The target is annotated as a branched-chain amino acid transport system permease protein from Actinomycetes, and the sequence used here may be just one domain of it.

Target sequence: MAANEDRLVDKQLQVYEDWSAKHRRMIRSLITDELIEEHCKRPLGQHSDDLERVLQYFRRQPQAGKYIGVMTRPWAEYRIGVLSGVRGQPAKILDDETFPTEEAVLHGIFLRRVRDLKGE

The binder is a 124-residue nanobody, starting from this sequence: QVQLQESGGGLVQAGGSLRLSCAASGRIFSLYAFGWFRQAPGKEREFVAAISWSGKTRYDADSVKGRFAISRDNAKNTVYLQMNSLKPEDTAVYYCAAGLVSGGYGKPELYDYWGQGTQVTVSS

Predicted structure:
């Protein structure tokens, strides 16, 4: 009984891991220089189907380690922060790189998410 | 595909200056960050300088100490490294690298494309 339940749990975990790997590869395959250029030019607003799929994939990731834009001077300076995933803990500023607009920091975050995806 | 070709290396006396160039061809130059790395014989490759897609610069403070300046010319698809007050310790092969990165500029594994390198030799 217990050995059969352990084997069933192992099979379910393996299927989930296989699906997750296939999903990541599919998302990675959508990311071309042209897609990155699209995001660079228009980080906010209406996107192509492929870019929207990539952005939705990034939004669905766990909160711990998630990149966010942090306004460090009102409407004049933004930085990239990283969420801890613990409610009530503030985001940690990642480094001293600064961005003059929300759109610029969103593109910087996008590039980091793309790099992380390639490294998986 | 991005193809990178360094030039401008050579032999120079200590205290002198050189300007390295990195001509880039292929895809959209303005989307890429560029880095300069160097490797002396028997040593590991080390970070020198980088310039982001948005034009922000980073330097390895210990090795360059305000002596080097990186710049980019998007119209010419070229990245430059101006090296001043050269020392014999700067002798190395200098490599240009390109990647779609934001942050972590000193990590060579984040760059997807590399040039063949150009030799810089600083004599005392």
């Amino acid at each position: 009984m217990a050995a059969n339940e352990d084997r069933l749990v192992d099979k379910q975990l393996q299927v989930y891991e296989d699906w997750s790997a296939k999903h990541r590869r599919m998302i990675r395959s959508l990311i071309t220089d042209e897609l990155i250029e699209e995001h660079c030019k228009r980080p906010l607003g209406q996107h192509s189907d492929d870019l929207e799929r990539v952005l939705q994939y990034f939004r669905r990731q766990p909160q711990a380690g998630k990149y966010i834009g942090v306004m460090t001077r009102p409407w004049a300076e933004y930085r990239i922060g990283v969420l801890s995933g613990v409610r009530g803990q503030p985001a940690k500023i990642l480094d001293d790189e600064t961005f003059p607009t929300e759109e610029a920091v969103l593109h910087g975050i996008f590039l980091r998410r793309v790099r992380d995806l390639k490294g998986e | 595909q991005v193809q990178l070709q360094e030039s401008g290396g050579g032999l120079v006396q200590a205290g002198g200056s050189l300007r390295l160039s990195c001509a880039a061809s292929g895809r959209i130059f303005s989307l890429y960050a560029f880095g300069w790395f160097r490797q002396a014989p028997g040593k590991e490759r080390e970070f020198v300088a980088a310039i982001s897609w948005s034009g922000k610069t980073r330097y390895d403070a210990d090795s360059v100490k305000g002596r080097f300046a990186i710049s980019r010319d998007n119209a010419k698809n070229t990245v430059y490294l101006q090296m001043n007050s050269l020392k014999p310790e700067d002798t190395a092969v200098y490599y240009c690298a390109a990647g779609l990165v934001s942050g972590g500029y000193g990590k060579p594994e984040l760059y997807d494309y590399w040039g063949q390198g150009t030799q810089v030799t600083v004599s005392s």

The site has three parts. One helical stretch carries the target's D33, E34, I36, E37 and C40. Another carries A104, H107, G108, L111, R112 and R115, with I80 on a nearby strand. A loop, acidic at its start, runs from D95 to P100. Initially, the binder's CDR1 faces the first stretch, while CDR2 and CDR3 mainly share the second stretch and the loop. Numbering is sequential along each chain and follows no antibody scheme.

All structures and effects on binding here are computed, not measured, and reflect how a structure prediction model judges the interface. Each trial makes one or two replacements in the parent sequence, meaning the best design up to that point.

## Trial 1: R27K and L31Y

As a variant of the parent sequence, R27K with L31Y is predicted to be a much weaker binder. In CDR1, R27 forms salt bridges with the target's D33 and E34, and L31 rests against its I36, E37 and C40. The variant cannot be placed reliably, so its contacts are unknown. Lysine offers fewer hydrogen-bond donors than arginine, and tyrosine may be too bulky, but either change could be responsible. Neither is kept.

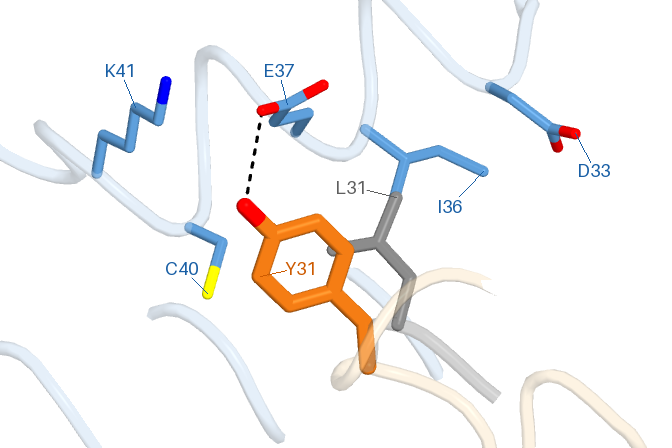
L31Y near the target's D33, I36, E37, C40 and K41, with the old side chain gray, the new one orange and target residues blue. Here and below, any dashes link polar atoms that lie close in one sampled model; only those that persist from model to model count as bonds in the text.

## Trial 2: G103D

If G103D is engineered into this binder, the target is expected to find it a looser partner. G103 in CDR3 hydrogen-bonds through its backbone to the target's R115. Aspartate instead forms a salt bridge with the target's R112 and lies against E97. Meanwhile, the binder's S102 and Y105 lose their hydrogen bonds to R112 and E97, respectively. The new charge pair apparently does not repay that disruption, and glycine stays.

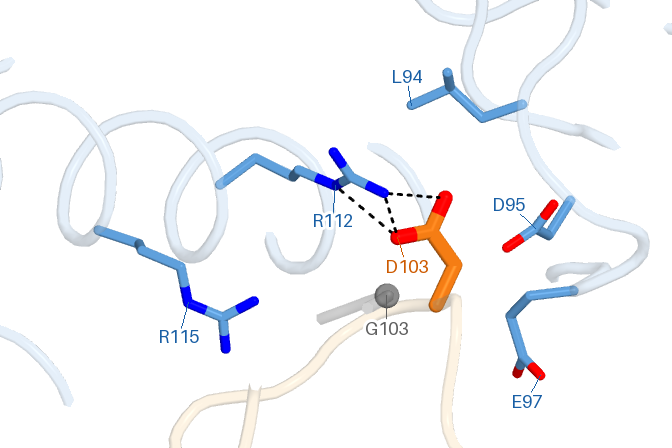
G103D with the target's L94, D95, E97, R112 and R115.

## Trial 3: G103A

The prediction flags G103A as probably far looser than the parent sequence. Adding just a methyl group leaves no dependable model of the complex. Since aspartate also does worse, this position may need a backbone shape that glycine adopts most easily. Why the smaller alanine costs more is unexplained, and it too is dropped.

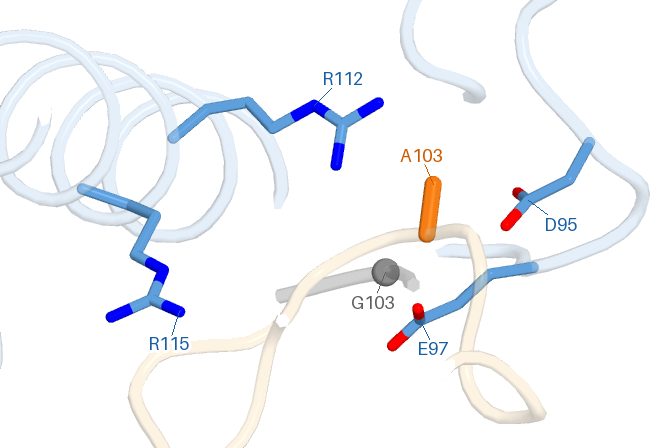
G103A with the target's D95, E97, R112 and R115.

## Trial 4: Y32L

The Y32L variant is predicted to bind about as well as the parent sequence. Y32 in CDR1 touches and hydrogen-bonds to the target's D33, whereas leucine makes no lasting contact. The binder's R27 also lets go of D33, and I28 of E37. These contacts seem dispensable, but with nothing gained, tyrosine remains.

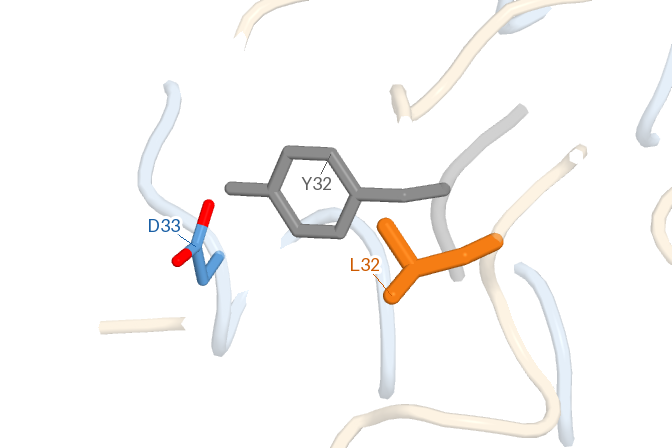
Y32L beside the target's D33.

## Trial 5: W53A

With W53A built in, the target is expected to find the binder an essentially unchanged partner. The CDR2 tryptophan covers the target's C40, F99, A104, H107 and L111, and alanine holds none of them. Smaller contacts shift too, with the binder's R58 moving its salt bridge from the target's D96 to E97. The contacts do not explain the tolerance, a reminder that a broad footprint need not be essential. W53 stays.

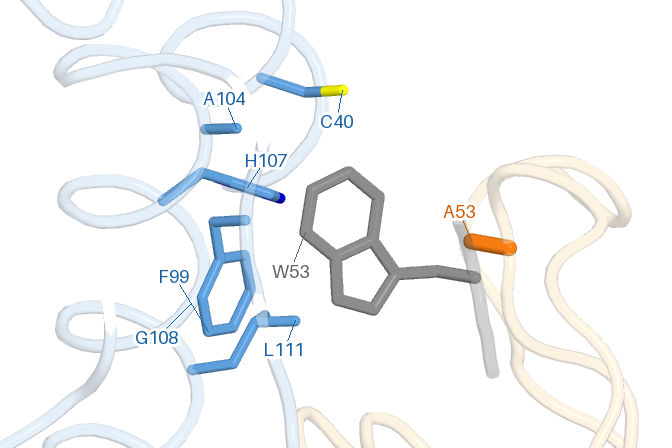
W53A with the target's C40, F99, A104, H107, G108 and L111.

## Trial 6: S102L and G103Q

S102L with G103Q is flagged as probably much looser than the parent sequence in the model. The binder's S102 fits against the target's G108 and L111, and the backbone at 102 and 103 bonds to R112 and R115. Enlarging both residues leaves no trustworthy binding arrangement. Crowding is plausible, but losing glycine could suffice, so leucine cannot be judged separately. Both are discarded.

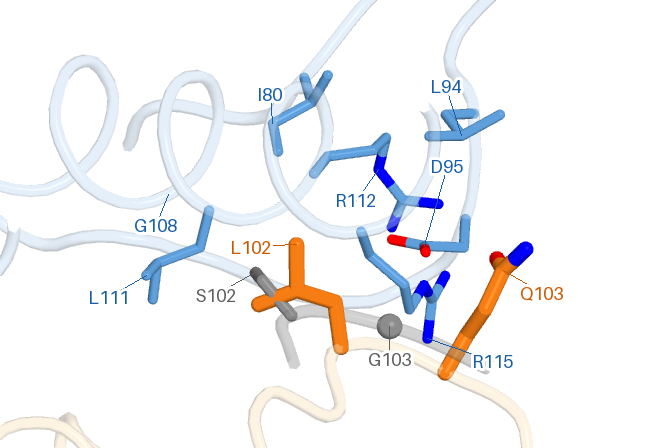
S102L and G103Q with the target's I80, L94, D95, G108, L111, R112 and R115.

## Trial 7: L100M

As a variant of the parent sequence, L100M is a weaker binder by prediction. L100 in CDR3 makes a hydrophobic contact with the target's I36. Methionine keeps this and reaches D33 as well, but the binder's R27 loses D33 and G103 loses its bond to R115. A longer, more flexible chain may fit less neatly than branched leucine, which is retained.

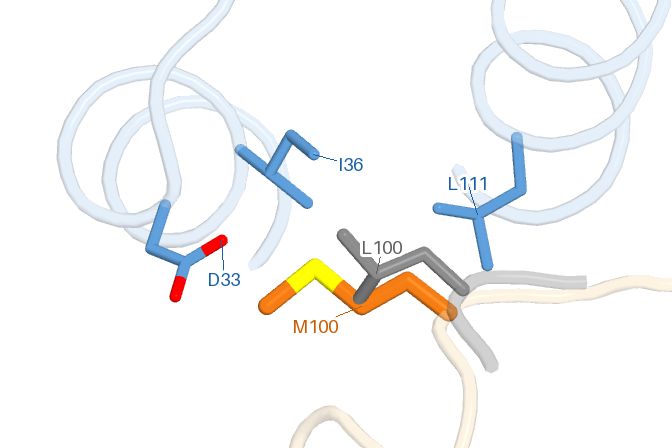
L100M with the target's D33, I36 and L111.

## Trial 8: Y32V

If Y32V is introduced, the target is predicted to find the binder a far looser partner. No reliable complex emerges. Losing tyrosine's bond to the target's D33 is an unlikely cause, because leucine loses it without penalty. Valine branches right next to the backbone and might distort CDR1, though no contacts are available to test that idea. It is not adopted.

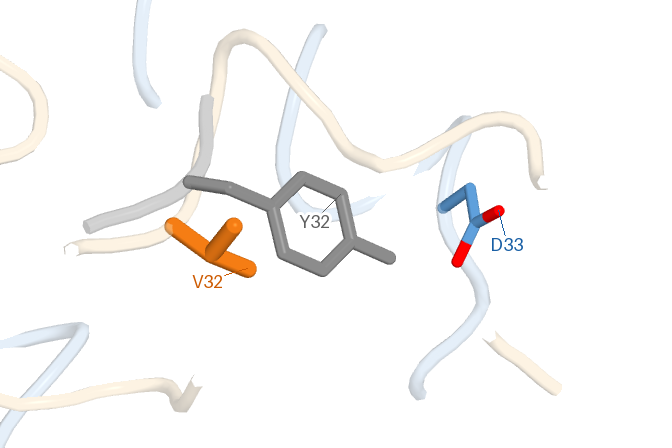
Y32V beside the target's D33.

## Trial 9: K56Y

The prediction flags K56Y as probably tighter than the parent sequence. K56 in CDR2 hydrogen-bonds to the target's T98. Tyrosine instead bonds to both the backbone and side chain of D96 and lies against E97, although the binder's R27 loses its hold on D33. Lysine might seem the natural match for an acidic loop, but a rigid ring with a hydroxyl appears to fit better. K56Y enters the parent sequence.

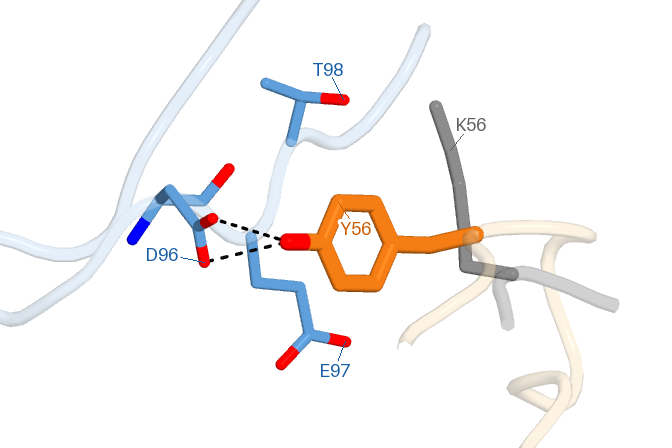
K56Y with the target's D96, E97 and T98.

## Trial 10: Y56L and S102M

The variant carrying Y56L and S102M is predicted to be a much weaker binder than the parent sequence. Leucine still touches the target's E97 but cannot hydrogen-bond to D96 as tyrosine does. Methionine spreads across the target's E97, F99, G108, L111 and R112, yet gives up the bonds that S102 now makes to E97 and R112. The binder's G103 also loses its backbone bonds to E97 and R115. Extra packing seems a poor exchange for this polar network, though the blame cannot be divided. Neither replacement is kept.

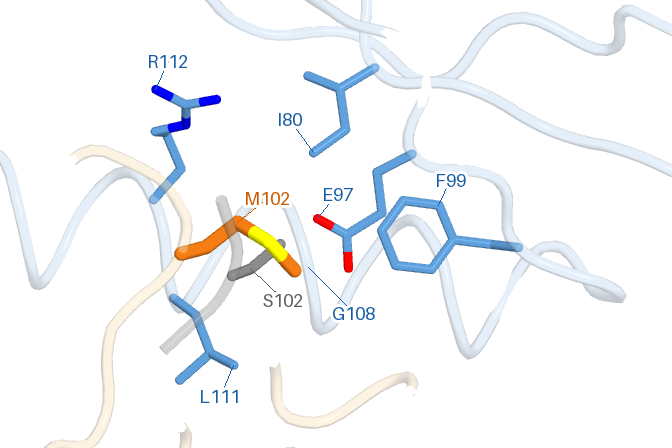
S102M with the target's I80, E97, F99, G108, L111 and R112.

## Trial 11: W53Y and Y56E

If W53Y and Y56E are engineered in together, the target is expected to find the binder a looser partner. Y53 keeps much of tryptophan's packing and hydrogen-bonds to the backbone of the target's A104 and G108. E56 trades the bonds to the target's D96 for bonds to T98, and brings a negative charge close to E97. Repulsion is a reasonable suspect, especially as position 53 tolerates alanine, but neither change is tested alone. The parent sequence stands.

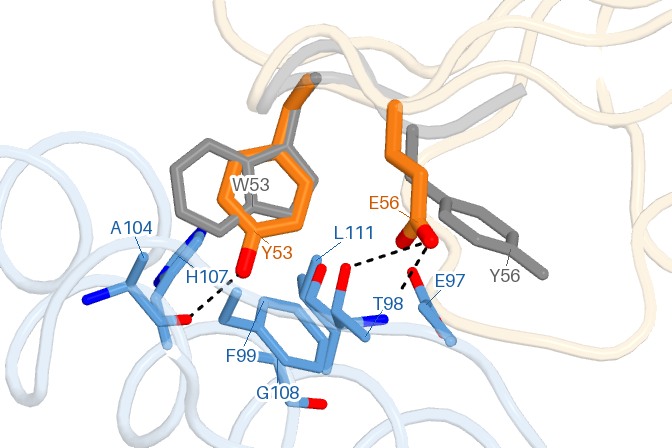
W53Y and Y56E with the target's E97, T98, F99, A104, H107, G108 and L111.

## Trial 12: Y32Q

Y32Q is flagged as probably indistinguishable from the parent sequence in predicted binding. Y32 only grazes the target's D33 in this parent, and glutamine finds no stable contact, while the binder's I28 loses E37. As with leucine, direct contact from this position appears to matter little. Tyrosine is kept.

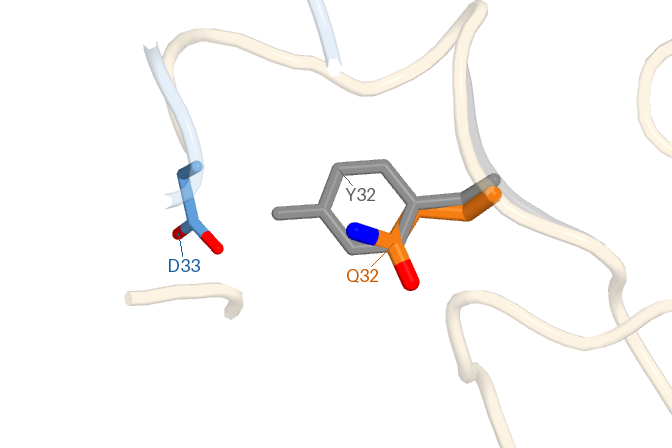
Y32Q beside the target's D33.

## Trial 13: Y56H

As a variant of the parent sequence, Y56H is computed to be a weaker binder. Histidine preserves the contact with the target's E97 but loses both hydrogen bonds to D96, and the binder's S102 loses its bond to E97. This single replacement suggests that a ring alone is insufficient, and that tyrosine's longer reach and hydroxyl matter. Y56 stays.

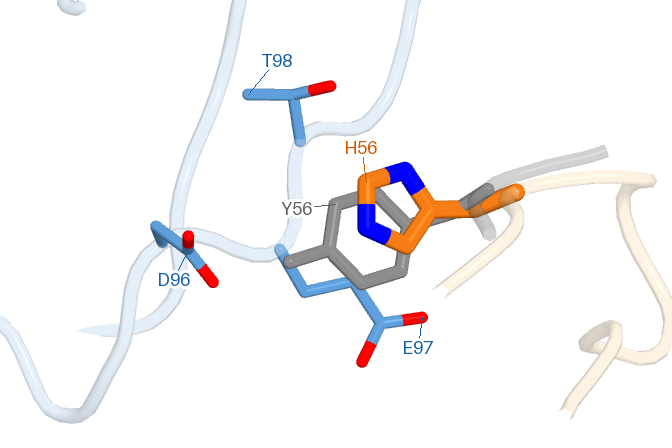
Y56H with the target's D96, E97 and T98.

## Trial 14: I28L

With I28L in place, the target is predicted to find the binder a tighter partner. Isoleucine in CDR1 touches the target's E37, while leucine touches both E37 and D33. Moving the branch one carbon outward may improve the fit against the helix. The D33 contact is probably not the whole reason, since I28 gains it in earlier variants that do not improve. I28L is carried forward.

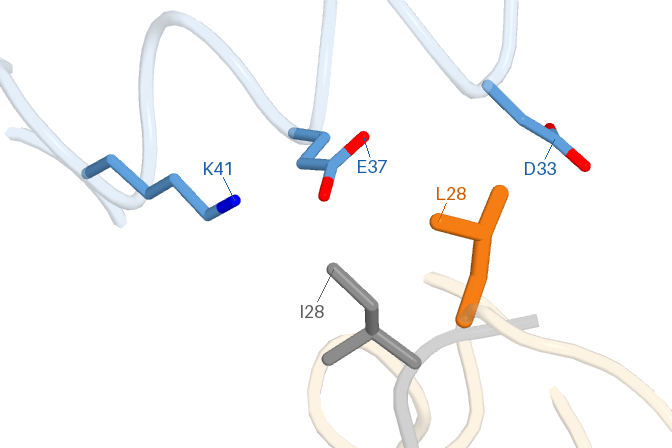
I28L with the target's D33, E37 and K41.

## Trial 15: L31E

The prediction flags L31E as probably far looser than the parent sequence. The binder's L31 sits against the target's E37 and C40, and with glutamate there, the complex cannot be modelled with confidence. A carboxylate would likely be repelled by this acidic helix and would remove a hydrophobic contact as well. The replacement is dropped.

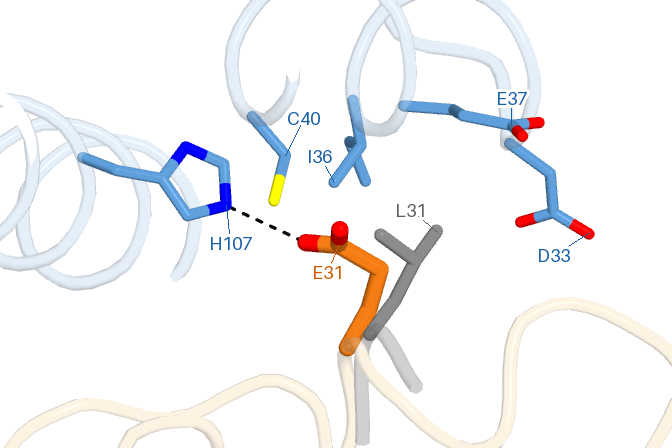
L31E with the target's D33, I36, E37, C40 and H107.

## Trial 16: L31I and S54T

As a variant of the parent sequence, L31I with S54T is predicted to be a stronger binder. Isoleucine keeps leucine's contacts with the target's E37 and C40. In CDR2, S54 only brushes the target's F99, whereas threonine, with its extra methyl, rests on P100. The binder's W53 shifts from C40 and A104 toward G108, and S102 gains a backbone bond to R115. The fit may be snugger overall, but neither replacement can be credited alone. Both are kept.

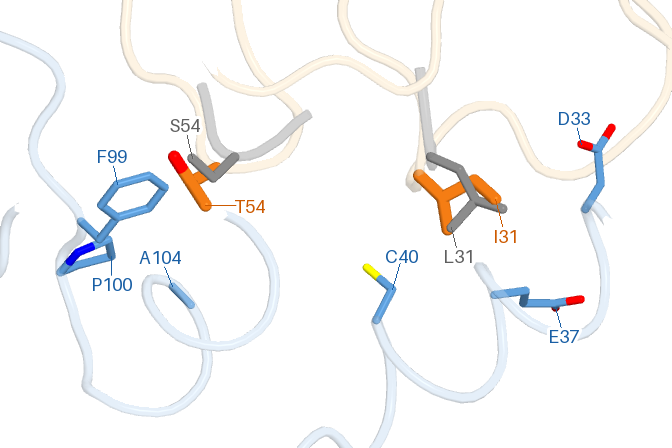
L31I and S54T with the target's D33, E37, C40, F99, P100 and A104.

## The resulting design

The best design combines I28L, L31I, S54T and K56Y. It is predicted to bind far better than the starting nanobody, and its interface is modelled with confidence.

Final sequence: QVQLQESGGGLVQAGGSLRLSCAASGRLFSIYAFGWFRQAPGKEREFVAAISWTGYTRYDADSVKGRFAISRDNAKNTVYLQMNSLKPEDTAVYYCAAGLVSGGYGKPELYDYWGQGTQVTVSS

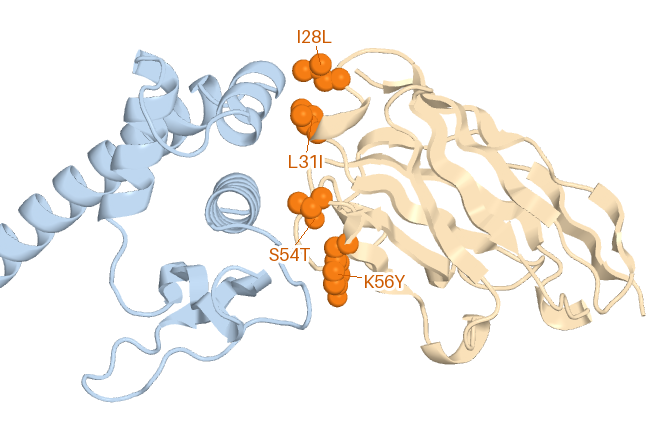
The whole final complex, with the target pale blue, the binder pale orange and side chains that differ from the start as orange spheres.

## What this target wants

Along the target's acidic helix, the predictions favor medium-sized aliphatic side chains: binder L28 against E37, I31 against E37 and C40, and L100 against I36. The binder's R27 adds salt bridges to E34 and E37.

At the target's loop, they favor tyrosine at binder position 56, bonding to the backbone of D96 and lying against E97. The binder's T54, R58 and Y105 meet P100, D96 and E97, respectively, though none is tested alone.

Beside the target's G108, L111, R112 and R115, they favor a compact CDR3 segment with backbone hydrogen bonds. Glycine at binder position 103 outperforms both single replacements, and serine at 102 is the safer choice, although its alternatives appear only in pairs.

The binder's W53 and Y32 touch the target but tolerate some replacements. The predictions argue against valine at binder position 32, glutamate at 31, histidine at 56, methionine at 100 and added bulk at 103. More tentatively, they discourage negative charge at 56 and trading hydrogen bonds for extra packing.